The target is a nucleotidyltransferase domain-containing protein from Paenibacillus.

Target sequence: MKLPLHDRFIEQAIEYVSQDQRLIGLLAGGSMMYGEMDEYSDLDLIIVYNHAFRSEIMEQRLLIAEKLGNLLSAFTGEHVGEPRLLICLYGPTPLHVDLKFVQLEELESRIENPLILWERGTDITMIISKTSPVLPFPHHQWIEDRFWERRIIRIYRYFNIYAQCSVGPVGTHLQRPSPERGSKAREIRS

Starting minibinder sequence: MKIYISPNYSPKVGEISIKILFLMAELTYSTEGYGGYPILTEEEIEEKLDELDELYEELIEELEKE

Modelled complex:
């Protein structure tokens, strides 16, 4: 993948996670799983921690997020029904990162298989190999039916890619196109 | 819910960045009904995407002043 902003963030995250003995691994989901990332894609990251440090890790999520990069803002995800989630915006070039903090055993209740970016030992690999996601294995139609967010994210990426191209080297006067649903957004991303 | 806004940037950058995150969460999670977010219609989604684009333009402009 040749996205310097995303690659640098992931490299920094691996470096931190590998040095913090309370942490077992760093995983990715979302658009990284499908190889369709562009410079405006979100990073959906999972930080796996040792359950013995649960209270400490959950209290220190903002501190951990600050060590991964130039954190502009963040908020915890209790109001979206996922208290393990930290929703982050990093700068100075804007990058959205969702950080989900899970203990090792919680991977058994995953809804999709993650990409392992780094792990301490083999415990994450073993759990993923021995268990299945709690929903039916994803197939094309199931993914499209369950993830309205993919459609919203595609529309969002379309607007951001188009607006960025319109800004070019000078000026910021964007002409907003009428939103298109479906194939045009996909073609622009690839 | 805990909210963080960086003290290392101007208050305007902080204001815009957190608005972007709240709007992103609303767009991302409303389709699943998480946390009391309403299910958005297609028209509501388009309106919020327009707002999000304006906020991103404002954020980039403010960050260039830093």
């Amino acid at each position: 993948m040749k996205l310097p902003l995303h690659d640098r963030f992931i490299e920094q995250a691996i470096e931190y996670v590998s040095q913090d003995q309370r942490l077992i691994g760093l995983l990715a989901g979302g658009s990284m799983m499908y190889g369709e990332m562009d410079e405006y894609s979100d990073l959906d990251l999972i930080i796996v921690y040792n359950h013995a440090f649960r209270s400490e890790i959950m209290e220190q999520r903002l501190l951990i997020a600050e060590k991964l990069g130039n954190l502009l803002s963040a908020f915890t995800g209790e109001h979206v029904g996922e208290p393990r989630l930290l929703i982050c915006l990093y700068g100075p070039t804007p990058l959205h990162v969702d950080l989900k903090f899970v203990q090792l055993e919680e991977l058994e209740s995953r809804i999709e298989n993650p990409l392992i970016l780094w792990e301490r030992g083999t415990d994450i690999t073993m759990i993923i190999s021995k268990t299945s996601p709690v929903l039916p294995f994803p197939h094309h139609q199931w993914i499209e039916d369950r993830f309205w967010e993919r459609r919203i994210i595609r529309i969002y990426r379309y607007f951001n890619i188009y607006a960025q191209c319109s800004v070019g080297p000078v000026g910021t006067h964007l002409q907003r196109p009428s939103p298109e649903r479906g194939s045009k957004a996909r073609e622009i991303r690839s | 819910m805990k909210i963080y806004i960086s003290p290392n940037y101007s208050p305007k950058v902080g204001e815009i960045s957190i608005k972007i995150l709240f709007l992103m969460a609303e767009l991302t999670y409303s389709t699943e009904g998480y946390g009391g977010y309403p299910i958005l219609t297609e028209e509501e989604i388009e309106e919020k995407l327009d707002e999000l684009d304006e906020l991103y333009e404002e954020l980039i402009e403010e960050l260039e002043k830093e």

All structures and outcomes here come from computational prediction, and no binding was measured.

## Trial 1: M1S and F22V

Q: Binder M1, in a loop, packs against target F75 and H79, and binder F22, in helix 1, also rests on F75. Would the binder bind better or worse after M1S and F22V?

A: Worse, by prediction, so the starting design remains the parent sequence, the best so far. The binder shifts. S1 hydrogen-bonds to target T76 and H79, while V22 only grazes F75. Both swaps uncover F75, which the new bonds may not make up for.

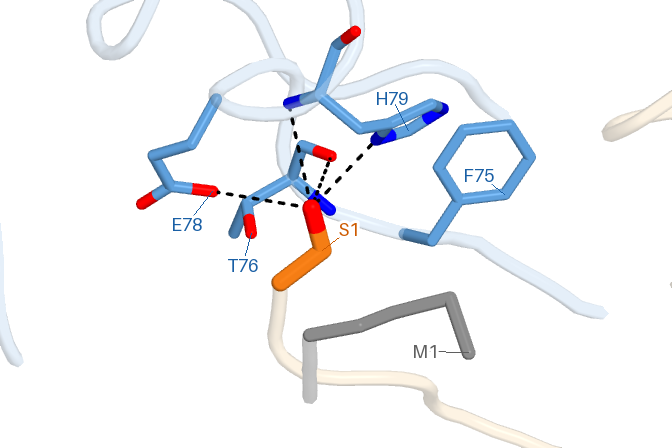
M1S beside target F75, T76, E78 and H79, with the old side chain gray, the new one orange and target residues blue. In every panel, a dashed line is a polar contact in that particular model; the discussion ignores those that don't recur across predictions.

## Trial 2: L49V

Q: Binder L49, in helix 2, has no lasting target contact. How does L49V affect affinity?

A: It has no discernible effect on predicted affinity, and is not kept. The binder repositions, but V49 also stays out of steady contact, so there is probably little to gain or lose.

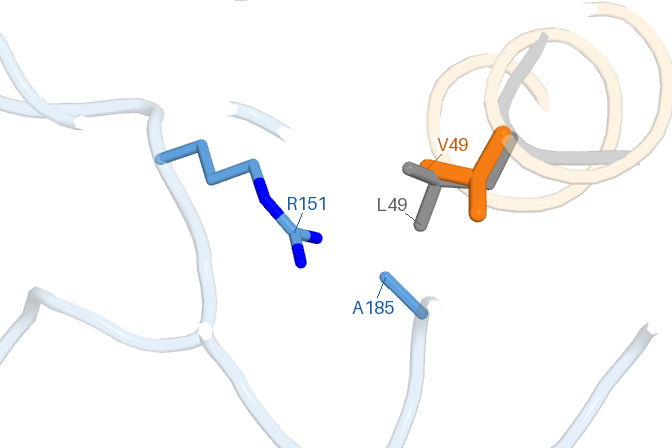
L49V near target R151 and A185, with the old binder overlaid on the new pose.

## Trial 3: Y4K and E54I

Q: Binder Y4, in the strand, packs against target L62, E66, L71, S73 and A74. It hydrogen-bonds to E66 and pairs backbones with A74. Binder E54, in helix 2, lacks steady contacts. Does binding get worse or better with Y4K and E54I?

A: Most likely worse, the prediction says, and the parent sequence stands. K4 keeps the backbone pairing and forms a salt bridge with E66, but packs only against L62. I54 stays clear, the binder moves, and its S17 loses a backbone hydrogen bond to target S73. Losing the ring's broad packing is a plausible cause.

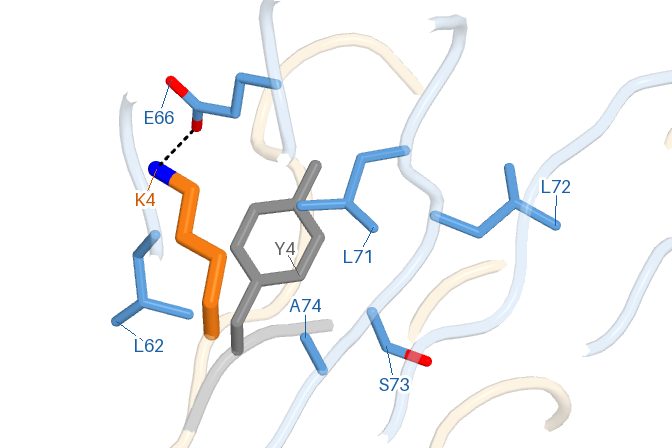
Y4K with target L62, E66 and L71 to A74.

## Trial 4: E46I and D50E

Q: Binder E46 and D50, in helix 2, make no consistent target contact. Would you expect E46I and D50E to destabilise the complex?

A: No, predicted stability stays about the same, and neither swap is kept. The pose changes, but both new residues remain disengaged, which probably explains the indifference.

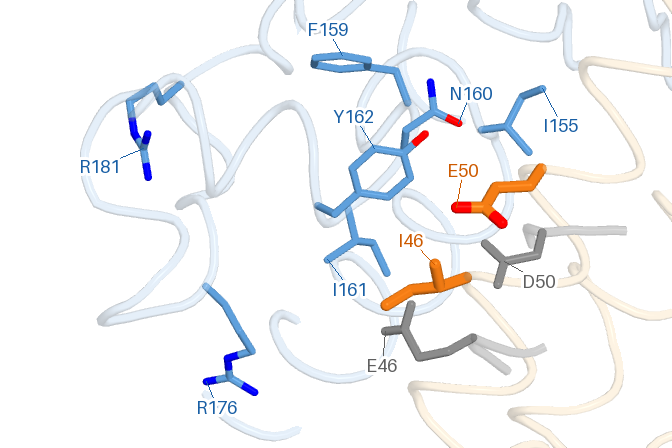
E46I and D50E near target I155, F159 to Y162, R176 and R181.

## Trial 5: Y4V

Q: Binder Y4 covers the target patch around L62, E66 and A74. Does Y4V strengthen, weaken or preserve binding?

A: It weakens binding, by this computed estimate, and is dropped. The variant cannot be placed reliably. Valine suits strands, but probably lacks the reach to cover this patch, and it cannot replace the hydroxyl's bond to E66.

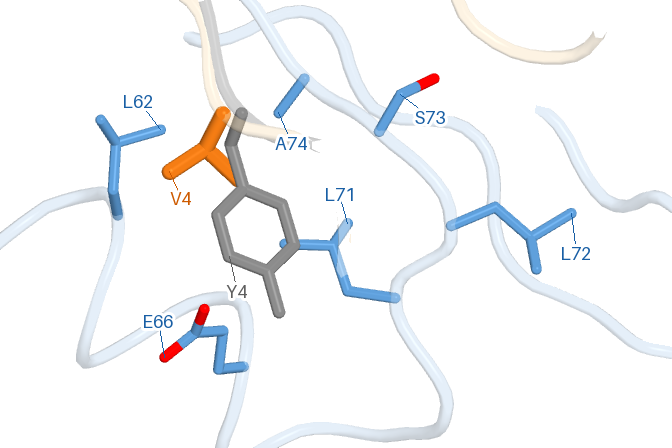
Y4V with target L62, E66 and L71 to A74.

## Trial 6: Y4S and E42Y

Q: Binder Y4 offers its hydroxyl to target E66, while binder E42, in helix 2, has no steady partner. Do Y4S and E42Y affect binding?

A: They seem to: predicted binding weakens, and the parent sequence stays. No trustworthy pose emerges. Serine keeps a hydroxyl but loses the ring, so the result fits the earlier swaps here, though E42Y may contribute.

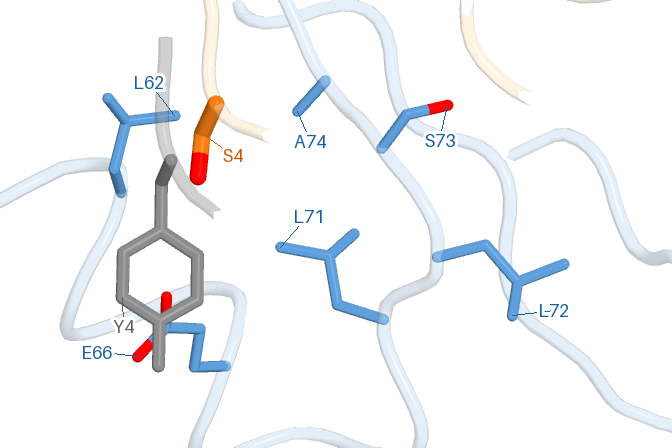
Y4S with target L62, E66 and L71 to A74.

## Trial 7: F22R and L52A

Q: Binder F22 leans on target F75, and binder L52, in helix 2, has no regular target contact. Would binding be better or worse after F22R and L52A?

A: Much worse, apparently, in the prediction, and both are discarded. The binder's placement is uncertain. Arginine puts a charge where two aromatic side chains met, and alanine might loosen the binder's own fold. Either could be responsible.

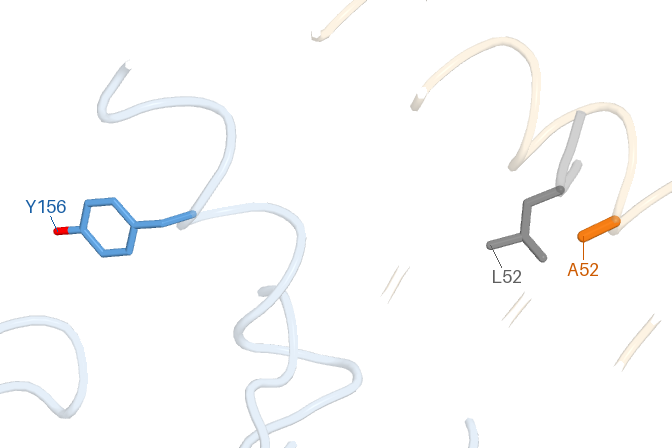
L52A near target Y156.

## Trial 8: T31H

Q: Binder T31, in helix 1, just brushes target E149. What is the effect of T31H on affinity?

A: None is discernible in the prediction, so the parent sequence is unchanged. The binder shifts and H31 packs against target I143, a contact that seems to add little.

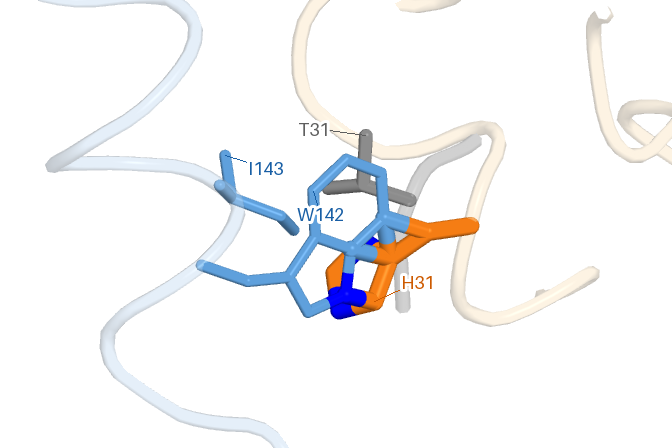
T31H near target W142 and I143, with the old binder overlaid on the new pose.

## Trial 9: F22V and G35V

Q: Binder F22 contacts target F75, and binder G35, in a loop, lightly touches target H79 and V80. Does binding get worse or better with F22V and G35V?

A: Worse is the likely result, as computed, and neither is kept. The pose is unresolved. Valine at 22 may cover F75 poorly, and replacing a flexible glycine may strain the loop, but these effects cannot be separated.

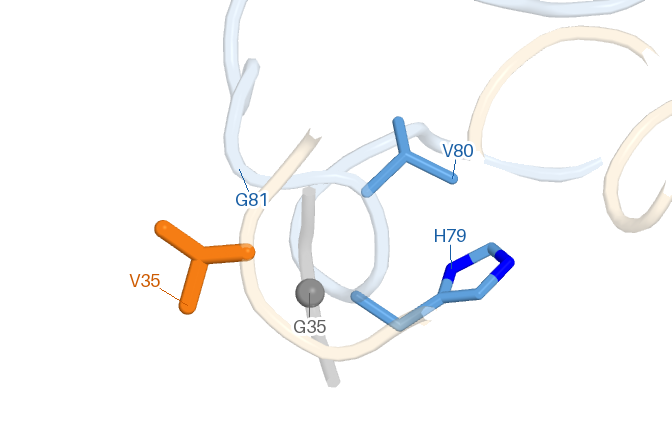
G35V near target H79, V80 and G81, with the variant overlaid on the earlier pose.

## Trial 10: E32D

Q: Binder E32, in helix 1, lies close to the similarly charged target E149. Would you expect E32D to destabilise the complex?

A: No, modelled stability is about the same, and the swap is set aside. The binder moves and the shorter D32 has no steady contact. Any relief of charge repulsion appears unimportant.

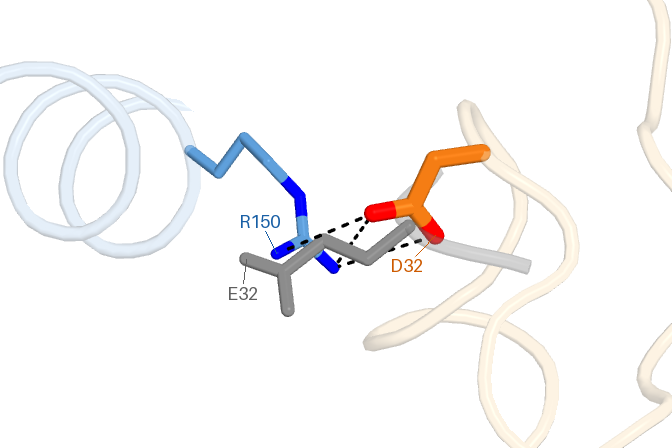
E32D near target R150, with the old binder overlaid on the new pose.

## Trial 11: T31H and I39E

Q: Binder T31 skims target E149, and binder I39, in a loop, has no lasting contact. Do T31H and I39E strengthen, weaken or preserve binding?

A: They strengthen it, by this computed estimate, and both enter the parent sequence. In a shifted pose, H31 packs against and hydrogen-bonds to target W142, while E39 grazes target R146. Binder M24 gains packing on target Y158 and F159, and binder L27 on F159. Since T31H alone changed little, I39E seems to matter, by itself or with H31. Its attraction to R146 may encourage the new pose.

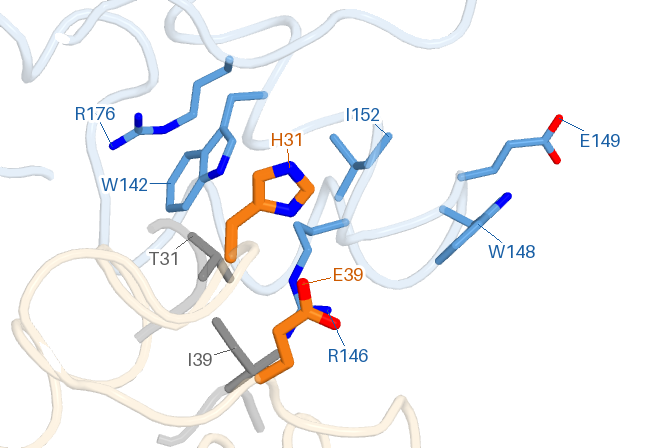
T31H and I39E with target W142, R146, W148, E149, I152 and R176.

## Trial 12: Y4Q

Q: In the new parent sequence, Y4 still packs against target L62, E66, L71, S73 and A74. Does Y4Q affect binding?

A: It seems to: modelled binding weakens, and Y4 stays. Q4 retains the bonds to E66 and the A74 backbone but packs only against L62, while binder Y37 gains packing on target V80. With the hydrogen bonds preserved, the missing ring is the likely cause.

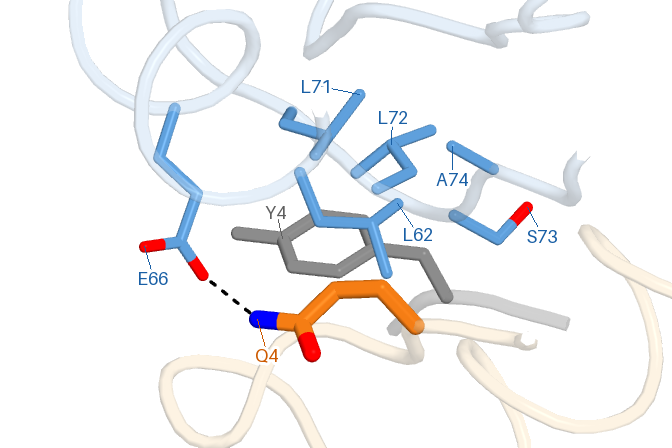
Y4Q with target L62, E66 and L71 to A74.

## Trial 13: L21F

Q: Binder L21, in helix 1, nestles against target strand residues S73, A74, F75, C88 and L89. Would the binder bind better or worse after L21F?

A: Worse, apparently, as modelled, so L21 stays. F21 packs only against F75, and the binder shifts. Its I3 gains packing on F75, but its Y4, I20 and F22 lose packing on target E66, L89 and F75 respectively. The rigid ring probably fits poorly and displaces its neighbours.

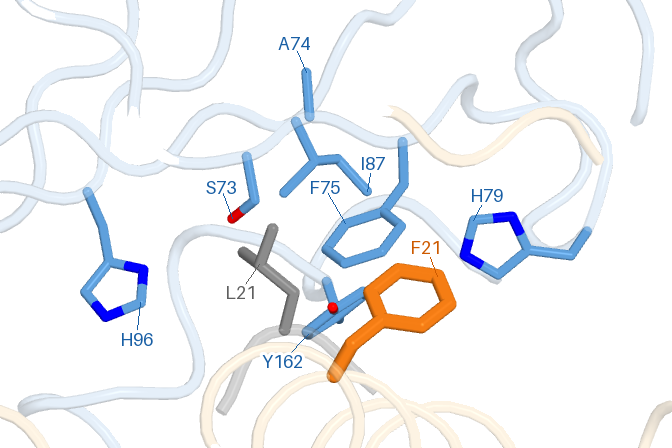
L21F with target S73 to F75, H79, I87, H96 and Y162.

## Trial 14: L21M and F22I

Q: Binder L21 sits on the target's strands, with binder F22 beside it on target F75. How do L21M and F22I affect affinity?

A: Predicted affinity decreases, and both are dropped. M21 reaches target F75, I87 and C88 but leaves S73, A74 and L89. I22 loses F75, and binder M24 loses target Y158. Hydrophobicity alone seems insufficient without the matching shape, though neither swap is isolated.

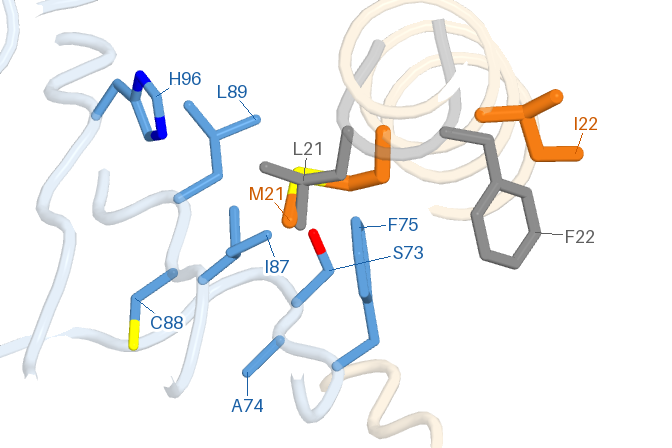
L21M and F22I with target S73 to F75, I87 to L89 and H96.

## Trial 15: M24K

Q: Binder M24, in helix 1, packs against target H96, Y158 and F159. Does binding get worse or better with M24K?

A: Most likely much better, according to the prediction, and K24 joins the parent sequence. It keeps that packing and adds hydrogen bonds to H96 and the backbone of Y158. Binder L21 trades target A74 for H96, and binder L52 gains target F159. Lysine's long stem probably stands in for methionine while its amine satisfies nearby polar groups.

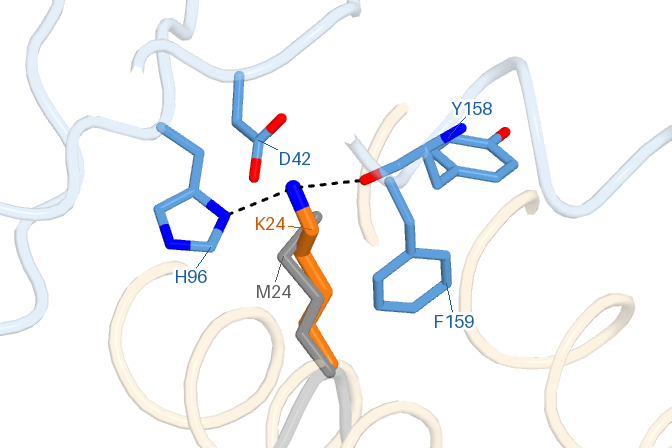
M24K with target D42, H96, Y158 and F159.

## Trial 16: L21F

Q: With K24 present, binder L21 packs against target S73, F75, I87, C88, L89 and H96. Would you expect L21F to destabilise this complex?

A: Yes, it is predicted to be greatly destabilised, and the swap is rejected. F21 contacts target F75, H79 and I87. Binder I3 and I45 gain packing on target F75 and F147, but binder Y4, S17 and I18 lose it on target E66, L72 and S73. Again, the ring seems to unseat its neighbours.

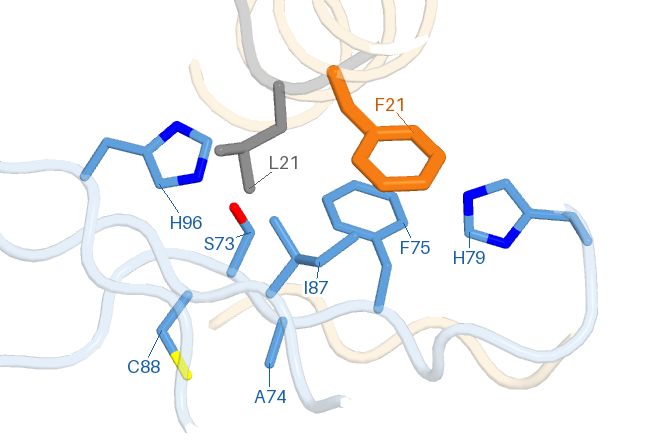
L21F with target S73 to F75, H79, I87, C88 and H96.

## What the predictions favor

The best design carries M24K, T31H and I39E. It has a confidently modelled interface and is predicted to bind far better than the start.

Final sequence: MKIYISPNYSPKVGEISIKILFLKAELTYSHEGYGGYPELTEEEIEEKLDELDELYEELIEELEKE

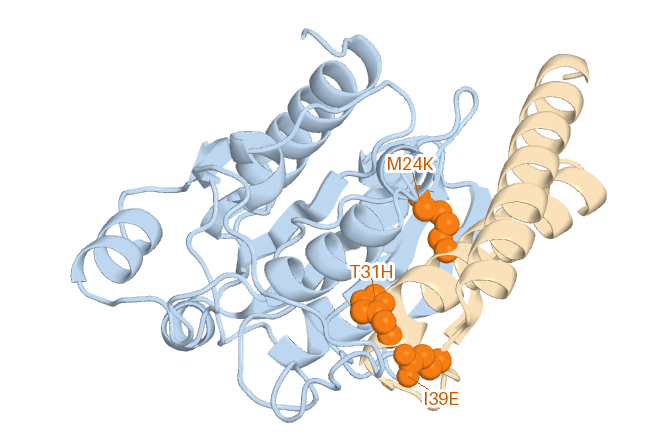
The final complex, with the target pale blue, the binder pale orange and changed side chains as orange spheres.

The predictions favor a binder strand paired with target L72 to T76, with tyrosine at binder position 4 providing both broad packing and a bond to target E66. In helix 1, they favor leucine at 21 against the target's strands, and lysine at 24 to pack and hydrogen-bond at target H96 and Y158. Binder F22 on target F75 looks worth keeping, although it is never swapped alone. Binder H31, against target W142 and R146, is favored together with E39.

In the final model, helix 2 also engages. Binder E42 forms a salt bridge with target R150, and binder E46, D50 and D53 do so with target R154. Binder L49, L52 and Y56 pack around target I155, Y158 and F159. The neutral swaps at 46, 49 and 50 predate these contacts, so those positions may no longer be tolerant.

The predictions argue against replacing the ring at binder position 4, even with hydrogen bonds preserved, against phenylalanine at 21, and against changes that uncover target F75.